The target is the DUF3892 domain-containing protein from Blastochloris viridis.

Target sequence: MAEYQVTHIRLSNGTTHQHITQLAIGGQWYTRQQVVDFIRSGHSFYTQVYGGSKTYLKVVDATPPYVQTFANNTPTDNLLSLPKAA

Starting antibody Fv, numbered sequentially along each chain: VH: QVQLQQPGAELVMPGASVKLSCKASGYSFTNSTSHWVKQRPGEGLEWIGEIVTMFDDINDNQKFKGKATLTVDKSSSTAYMQLSSLTSEDSAVYYCARLGFSEDDDYSMYYWGQGTSVTVSS VL: DIQMTQSPSSLSASLGGKVTITCKASQDIEGHVAWYQHKPGKGPRLLIHYPSLRHPGIPSRFSGSGSGRDYSFSISNLEPVDIATYYCLQRRKQMTFGAGTKLELK

Computed backbone of the complex, before any changes:
Amino acid sequence: MAEYQVTHIRLSNGTTHQHITQLAIGGQWYTRQQVVDFIRSGHSFYTQVYGGSKTYLKVVDATPPYVQTFANNTPTDNLLSLPKAA
Amino acid sequence: QVQLQQPGAELVMPGASVKLSCKASGYSFTNSTSHWVKQRPGEGLEWIGEIVTMFDDINDNQKFKGKATLTVDKSSSTAYMQLSSLTSEDSAVYYCARLGFSEDDDYSMYYWGQGTSVTVSS
Amino acid sequence: DIQMTQSPSSLSASLGGKVTITCKASQDIEGHVAWYQHKPGKGPRLLIHYPSLRHPGIPSRFSGSGSGRDYSFSISNLEPVDIATYYCLQRRKQMTFGAGTKLELK
Repeated sequence: MAEYQVTHIRLSNGTTHQHITQLAIGGQWYTRQQVVDFIRSGHSFYTQVYGGSKTYLKVVDATPPYVQTFANNTPTDNLLSLPKAA
Repeated sequence: QVQLQQPGAELVMPGASVKLSCKASGYSFTNSTSHWVKQRPGEGLEWIGEIVTMFDDINDNQKFKGKATLTVDKSSSTAYMQLSSLTSEDSAVYYCARLGFSEDDDYSMYYWGQGTSVTVSS
Repeated sequence: DIQMTQSPSSLSASLGGKVTITCKASQDIEGHVAWYQHKPGKGPRLLIHYPSLRHPGIPSRFSGSGSGRDYSFSISNLEPVDIATYYCLQRRKQMTFGAGTKLELK
């Protein structure tokens, strides 16, 4: 399966992973639910600092479900640290 | 109502090529994935490959490299699979399937065609 | 390639009963399993995926569970319309179907 880089995020009125409403991939914006559905269907998304390692997104099963990056089964803030758009 | 339309049957000569179609209606094709699945008589299902139209990407089963070529025509909402150098081993039912996003519903749905029966005559 | 070992290859069960089908992946697939029903002359029908989410319109008598390499699918309160062949599918890498389970009623 191909892997897709997330480059930017949009947040609702909050600062946690649960407040991420949209993710930018390939210059296009996708909703959190679209990305969740794509991950659940077997596709991979990652964040990558220039010259660094890929850190992959996983679905966190909440209501509603959301996404967060993980390394070695430990949640990370790589996704939340991406550039934010209005 | 989402519908995936596939031709019912194709009769083809050995060594020829055939291009199978899978036309979607009632769904946004650009925000979807298209899959192809093979089933020979009396056998199980076998995944051929996928086009991720959302990201313009193709994921092929390596077993079908050189046999199957996947394409899409976004303007007609039609996915295509071309099978080349046909032999009797290619006689099978070929299903298309899609993970699609409805503009009326905020969720993803998997849809399947009824299959195209390809017979490679001797 | 990730192999999916589906068991059993066939089942006989009574109306109103319960059956369970299992799939074991050759490596961790992180819940990326799907379960399909296939009847002759029709396209396959998605029932359950990821590993326990019912597809819209699927009755609650269908269920799924599992993690890592080990996944299960169950049908309770069996009805005549459930006569079919059932397949697991892994979608983590290079999508692979199990060999199928043919369900018959006694």

All structures and outcomes described here are computed predictions of the interface, not measurements.

## Design 1

Heavy-chain M54P+L99F with light-chain R91S ranks worse than the starting antibody, which remains the template, the best design so far. Neither antibody is placed reliably on the target, so contacts cannot explain the difference.

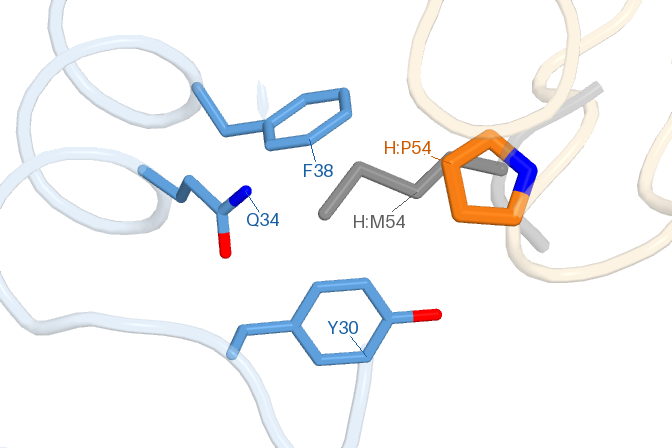
Heavy-chain M54P near target Tyr30, Gln34 and Phe38, with the old side chain gray, the new one orange and target residues blue. Dashes in these pictures mark polar contacts in a single prediction; the text follows the consensus of the predictions, so the two can differ.

## Design 2

Heavy-chain E50A+F55L+Y107R comes out behind in the prediction. CDR-H2 loses a charge and an aromatic ring, while CDR-H3 trades a ring for a positive charge. With no dependable pose, the cause stays open.

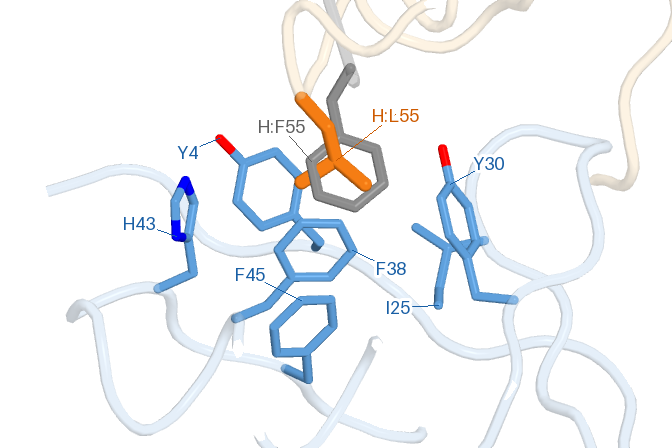
Heavy-chain F55L among target Tyr4, Ile25, Tyr30, Phe38, His43 and Phe45.

## Design 3

Heavy-chain F101L with light-chain R91S ranks better and becomes the template. A defined pose emerges: heavy-chain Leu101 in CDR-H3 rests against Phe38 on a target helix, and light-chain Ser91 in CDR-L3 hydrogen-bonds to the backbone of target Ser41. Smaller side chains may let the loops approach the helix, though neither mutation is tested alone.

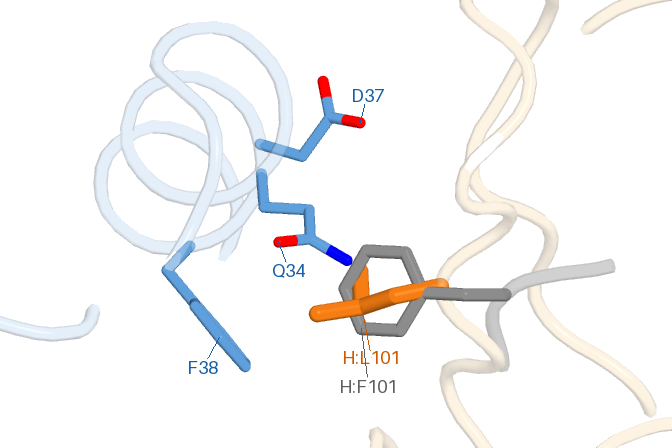
Heavy-chain F101L beside target Gln34, Asp37 and Phe38.

## Design 4

Heavy-chain M54I with light-chain H32F+M95R ranks far worse, and the pose becomes uncertain. In the template, heavy-chain Met54 lies against target Tyr30 and Phe38, while light-chain His32 hydrogen-bonds to the backbone of target Ile39. Phenylalanine cannot make that bond, and branched isoleucine may fit the rings less readily than flexible methionine.

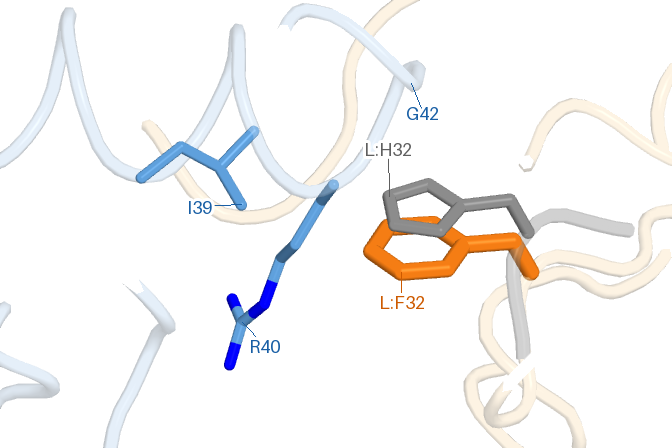
Light-chain H32F beside target Ile39, Arg40 and Gly42.

## Design 5

Heavy-chain F55Y+S102N falls far behind, with no reliable placement. The template's heavy-chain Phe55 nestles among target Tyr4, Ile25 and Tyr30, all on strands, whereas its Ser102 only grazes target Gln34. Burying a hydroxyl in that hydrophobic patch is a plausible cost, although the asparagine may contribute.

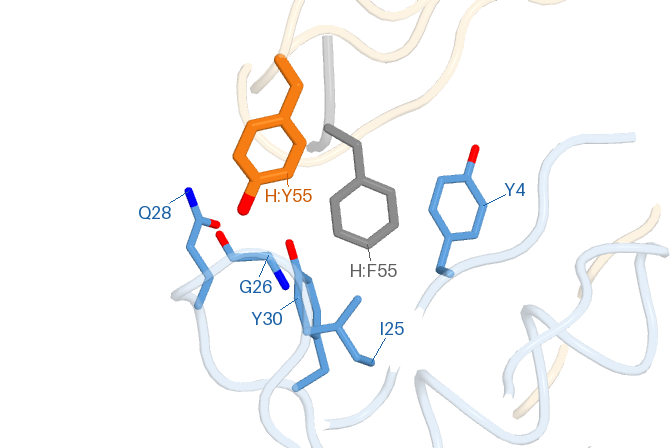
Heavy-chain F55Y, overlaid on the template's pose, near target Tyr4, Ile25, Gly26, Gln28 and Tyr30.

## Design 6

Heavy-chain D57E+N59D+L101N ranks far worse and has no settled pose. All three mutations alter contacts: heavy-chain Asp57 hydrogen-bonds to target Tyr4, Asn59 to the backbone of target Ala2, and Leu101 covers target Phe38. A longer acid, an added charge or a polar amide against a ring could each be responsible.

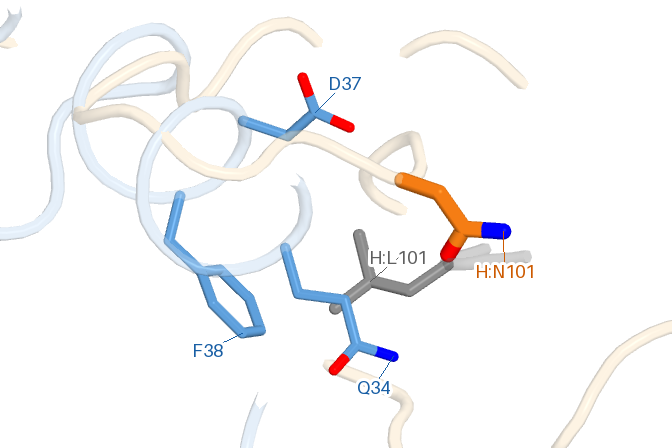
Heavy-chain L101N, overlaid on the template's pose, near target Gln34, Asp37 and Phe38.

## Design 7

Heavy-chain N31Q with light-chain L53V comes out behind, its placement uncertain. Heavy-chain Asn31 only brushes target Tyr30 and Gln34, but light-chain Leu53 in CDR-L2 leans on target Arg40. Valine may be too short to preserve that contact.

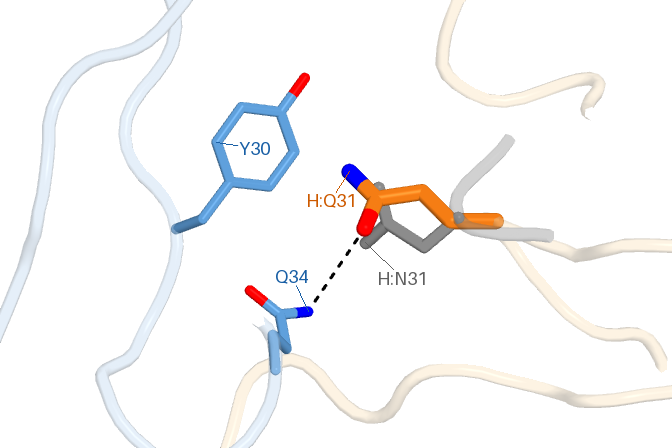
Heavy-chain N31Q near target Tyr30 and Gln34.

## Design 8

Light-chain H32Y+M95R ranks about level, and the template stays. Light-chain Tyr32 lies against target Ile39, Arg40 and Gly42 but lacks histidine's backbone hydrogen bond. Light-chain Arg95 gains a bond to the backbone of target Ser41, which methionine hardly reaches. The loss and gains may cancel.

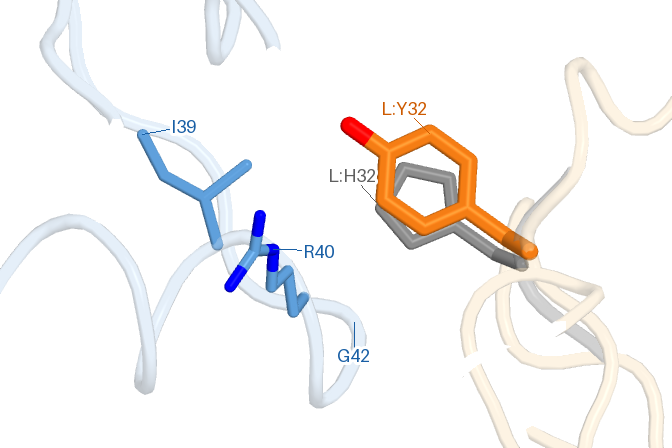
Light-chain H32Y beside target Ile39, Arg40 and Gly42.

## Design 9

With heavy-chain L99I+Y110Q, the design ranks worse and loses its defined pose. In the template's CDR-H3, Leu99 skims target Phe38 and Ser41, and Tyr110 presses on the same serine. Removing the ring or shifting the aliphatic branch may leave the helix less well supported.

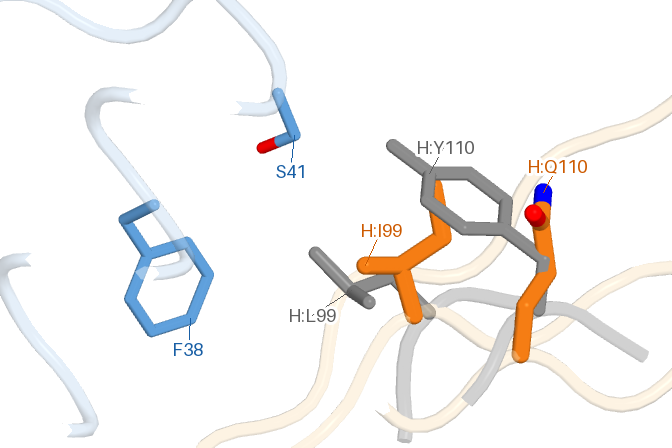
Heavy-chain L99I+Y110Q near target Phe38 and Ser41.

## Design 10

Heavy-chain L99F with light-chain Q94T+M95R comes out ahead, and all three mutations are carried forward. Heavy-chain Phe99 turns a marginal contact into packing against target Asp37, Phe38 and Ser41. Light-chain Arg95 again bonds to the target Ser41 backbone, while light-chain Thr94 makes no lasting contact.

Fuller coverage of the helix probably helps, but context seems to matter, since L99F and M95R also occur in designs that bring no gain.

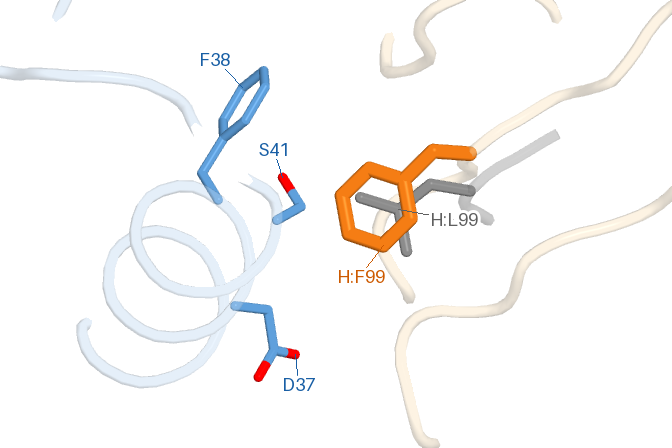
Heavy-chain L99F beside target Asp37, Phe38 and Ser41.

## Design 11

Heavy-chain L101Y with light-chain L53D ranks far worse, without a trustworthy pose. The two leucines contact target Phe38 and Arg40, respectively. Tyrosine may crowd the first site. Aspartate could in principle pair with the arginine, but it gives up leucine's nonpolar packing surface.

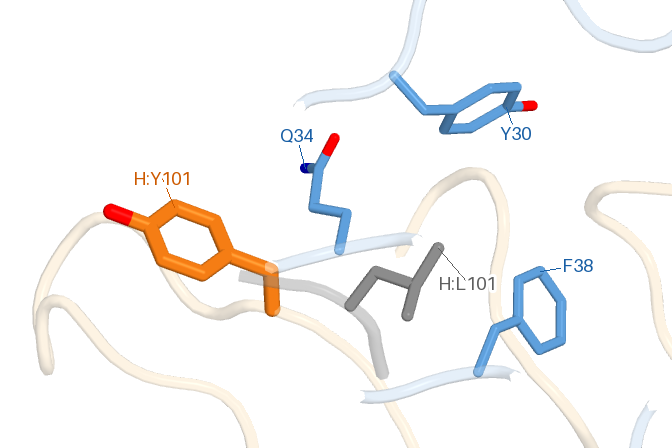
Heavy-chain L101Y, overlaid on the template's pose, near target Tyr30, Gln34 and Phe38.

## Design 12

Heavy-chain S102Y with light-chain Y50W+R95Q lands far behind and cannot be placed reliably. In the template, the heavy-chain Ser102 backbone bonds to target Gln34, light-chain Tyr50 rests on target Arg40, and light-chain Arg95 bonds to target Ser41. Two bulkier residues and a shorter hydrogen-bond donor could disturb any of these.

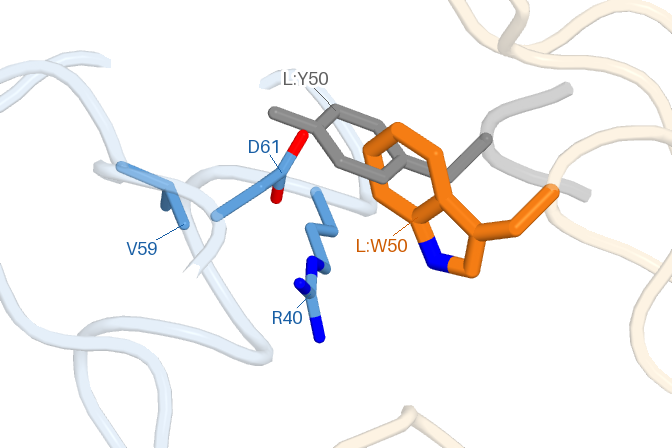
Light-chain Y50W near target Arg40, Val59 and Asp61.

## Design 13

Heavy-chain S102G with light-chain G31K ranks better, giving a new template. Light-chain Lys31 in CDR-L1 forms a salt bridge with Asp61 in a target loop, where glycine has no stable contact. Heavy-chain Gly102 keeps the backbone bond to target Gln34, which needs no side chain. The charge pair is the visible gain, though added CDR-H3 flexibility may also help.

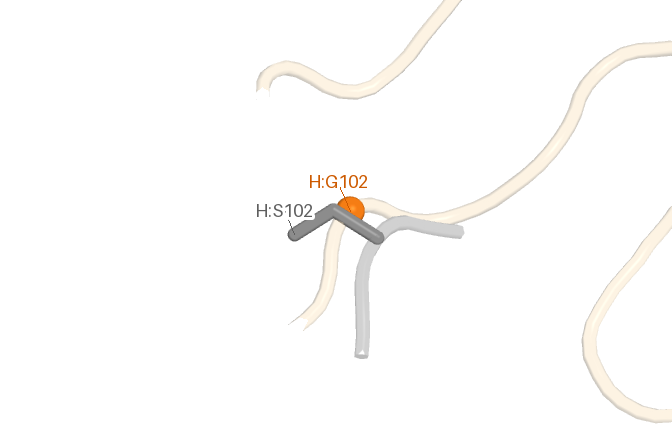
Heavy-chain S102G, with no target residue close enough to be drawn.

## Design 14

Heavy-chain N59V with light-chain R95V ranks far worse, leaving the pose unresolved. Heavy-chain Asn59 sits against target Ala2 in the template, and light-chain Arg95 bonds to the target Ser41 backbone. Valine's side chain cannot donate that bond, although either mutation could account for the drop.

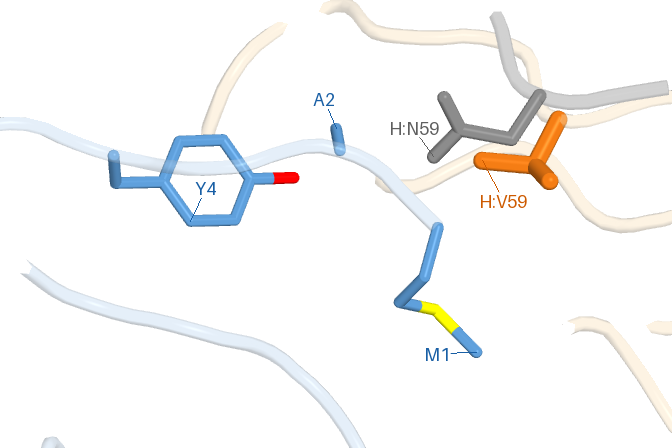
Heavy-chain N59V near target Met1, Ala2 and Tyr4.

## Design 15

Heavy-chain T33V+Y107R+M109R comes out ahead in the prediction and becomes the template. In CDR-H1, Val33 replaces threonine's hydroxyl with a methyl and settles against target Phe38 and His43, previously only grazed. A nonpolar surface plausibly suits those rings.

Heavy-chain positions 107 and 109 make no persistent target contact before or after, so any contribution is unexplained. Elsewhere, light-chain His49 gains contact with target Arg40, while heavy-chain Met54 loses target Tyr30 and heavy-chain Phe55 loses target Phe45.

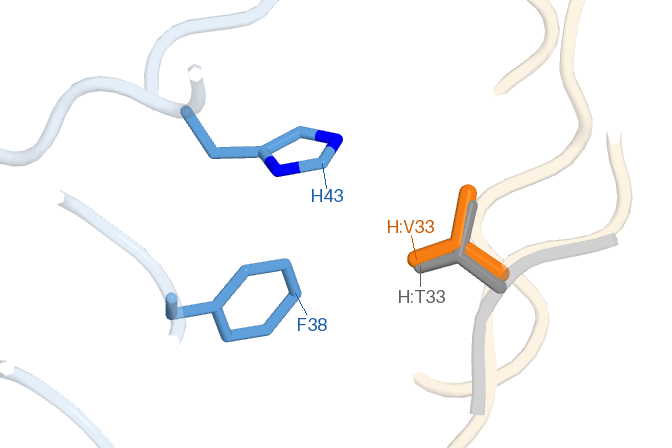
Heavy-chain T33V beside target Phe38 and His43.

## Design 16

Heavy-chain V33A+L101F+G102S ranks worse. On the heavy chain, Ala33 no longer reaches target Phe38 and His43, Phe101 trades target Tyr30 for Asp37, and Ser102 lacks the bond to target Gln34. Serine makes that bond in an earlier template, so the neighboring ring may be displacing the loop.

Heavy-chain Val52 and light-chain His32 and His49 also lose packing. New contacts from heavy-chain Met54, Phe55 and Asp106 apparently do not compensate.

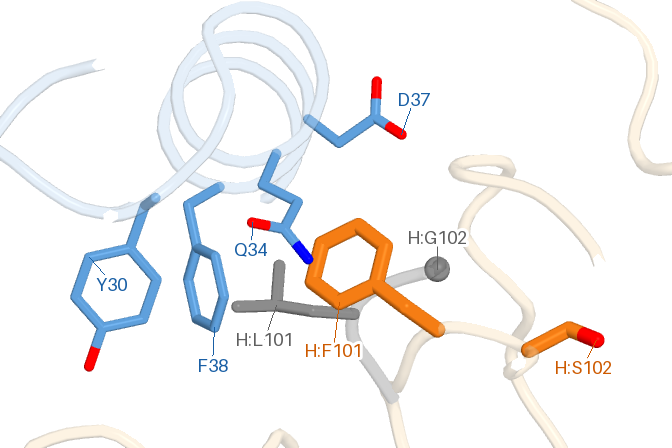
Heavy-chain L101F+G102S near target Tyr30, Gln34, Asp37 and Phe38.

## Design 17

Heavy-chain E50M with light-chain Y50R falls far behind, with no dependable pose. Methionine cannot reproduce the hydrogen bond from heavy-chain Glu50 to target His43. The light-chain mutation replaces a ring lying on target Arg40 with a like charge, which may repel it.

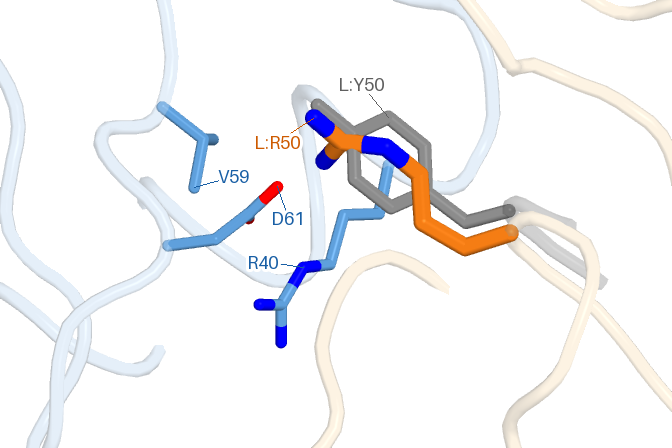
Light-chain Y50R, overlaid on the template's pose, near target Arg40, Val59 and Asp61.

## What the target favors

Design 15 is the best overall and ranks far better than the start. It carries heavy-chain T33V+L99F+F101L+S102G+Y107R+M109R and light-chain G31K+R91S+Q94T+M95R.

Final sequence: VH: QVQLQQPGAELVMPGASVKLSCKASGYSFTNSVSHWVKQRPGEGLEWIGEIVTMFDDINDNQKFKGKATLTVDKSSSTAYMQLSSLTSEDSAVYYCARFGLGEDDDRSRYYWGQGTSVTVSS VL: DIQMTQSPSSLSASLGGKVTITCKASQDIEKHVAWYQHKPGKGPRLLIHYPSLRHPGIPSRFSGSGSGRDYSFSISNLEPVDIATYYCLQSRKTRTFGAGTKLELK

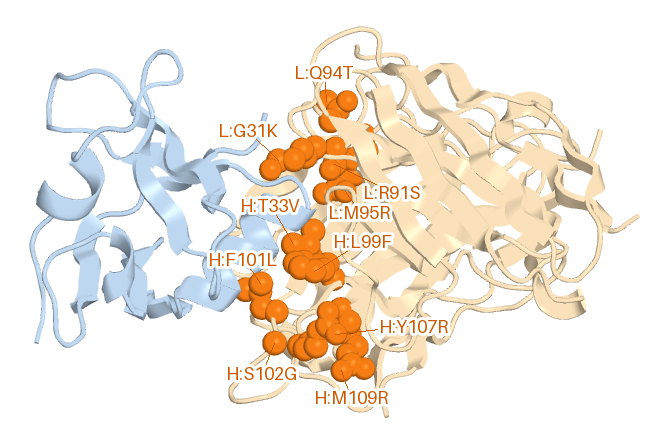
The final complex, with the target pale blue, the binder pale orange and side chains that differ from the start as orange spheres.

The predictions favor a hydrophobic cover over target Phe38 and the nearby Tyr4, Ile25 and Tyr30, supplied by heavy-chain Val33, Val52, Met54, Phe55 and Leu101. Along the helix, they favor an aromatic ring at heavy-chain 99 against target Asp37 and Ser41, and light-chain His49, Tyr50 and Leu53 around target Arg40.

Polar partners complete the modelled interface. Heavy-chain Glu50, Asp57 and Ser108 bond to target His43, Tyr4 and Asp37, respectively, and the heavy-chain Gly102 backbone to target Gln34. Light-chain His32 and Arg95 engage the helix backbone, while light-chain Lys31 pairs with target Asp61.

Because mutations come in groups, individual liabilities remain inferences. The predictions disfavor designs that add polarity or bulk at heavy-chain 55 or 101, shrink heavy-chain 33, strip out established hydrogen bonds without replacement, or exchange the packing around target Arg40 for a charge of either sign.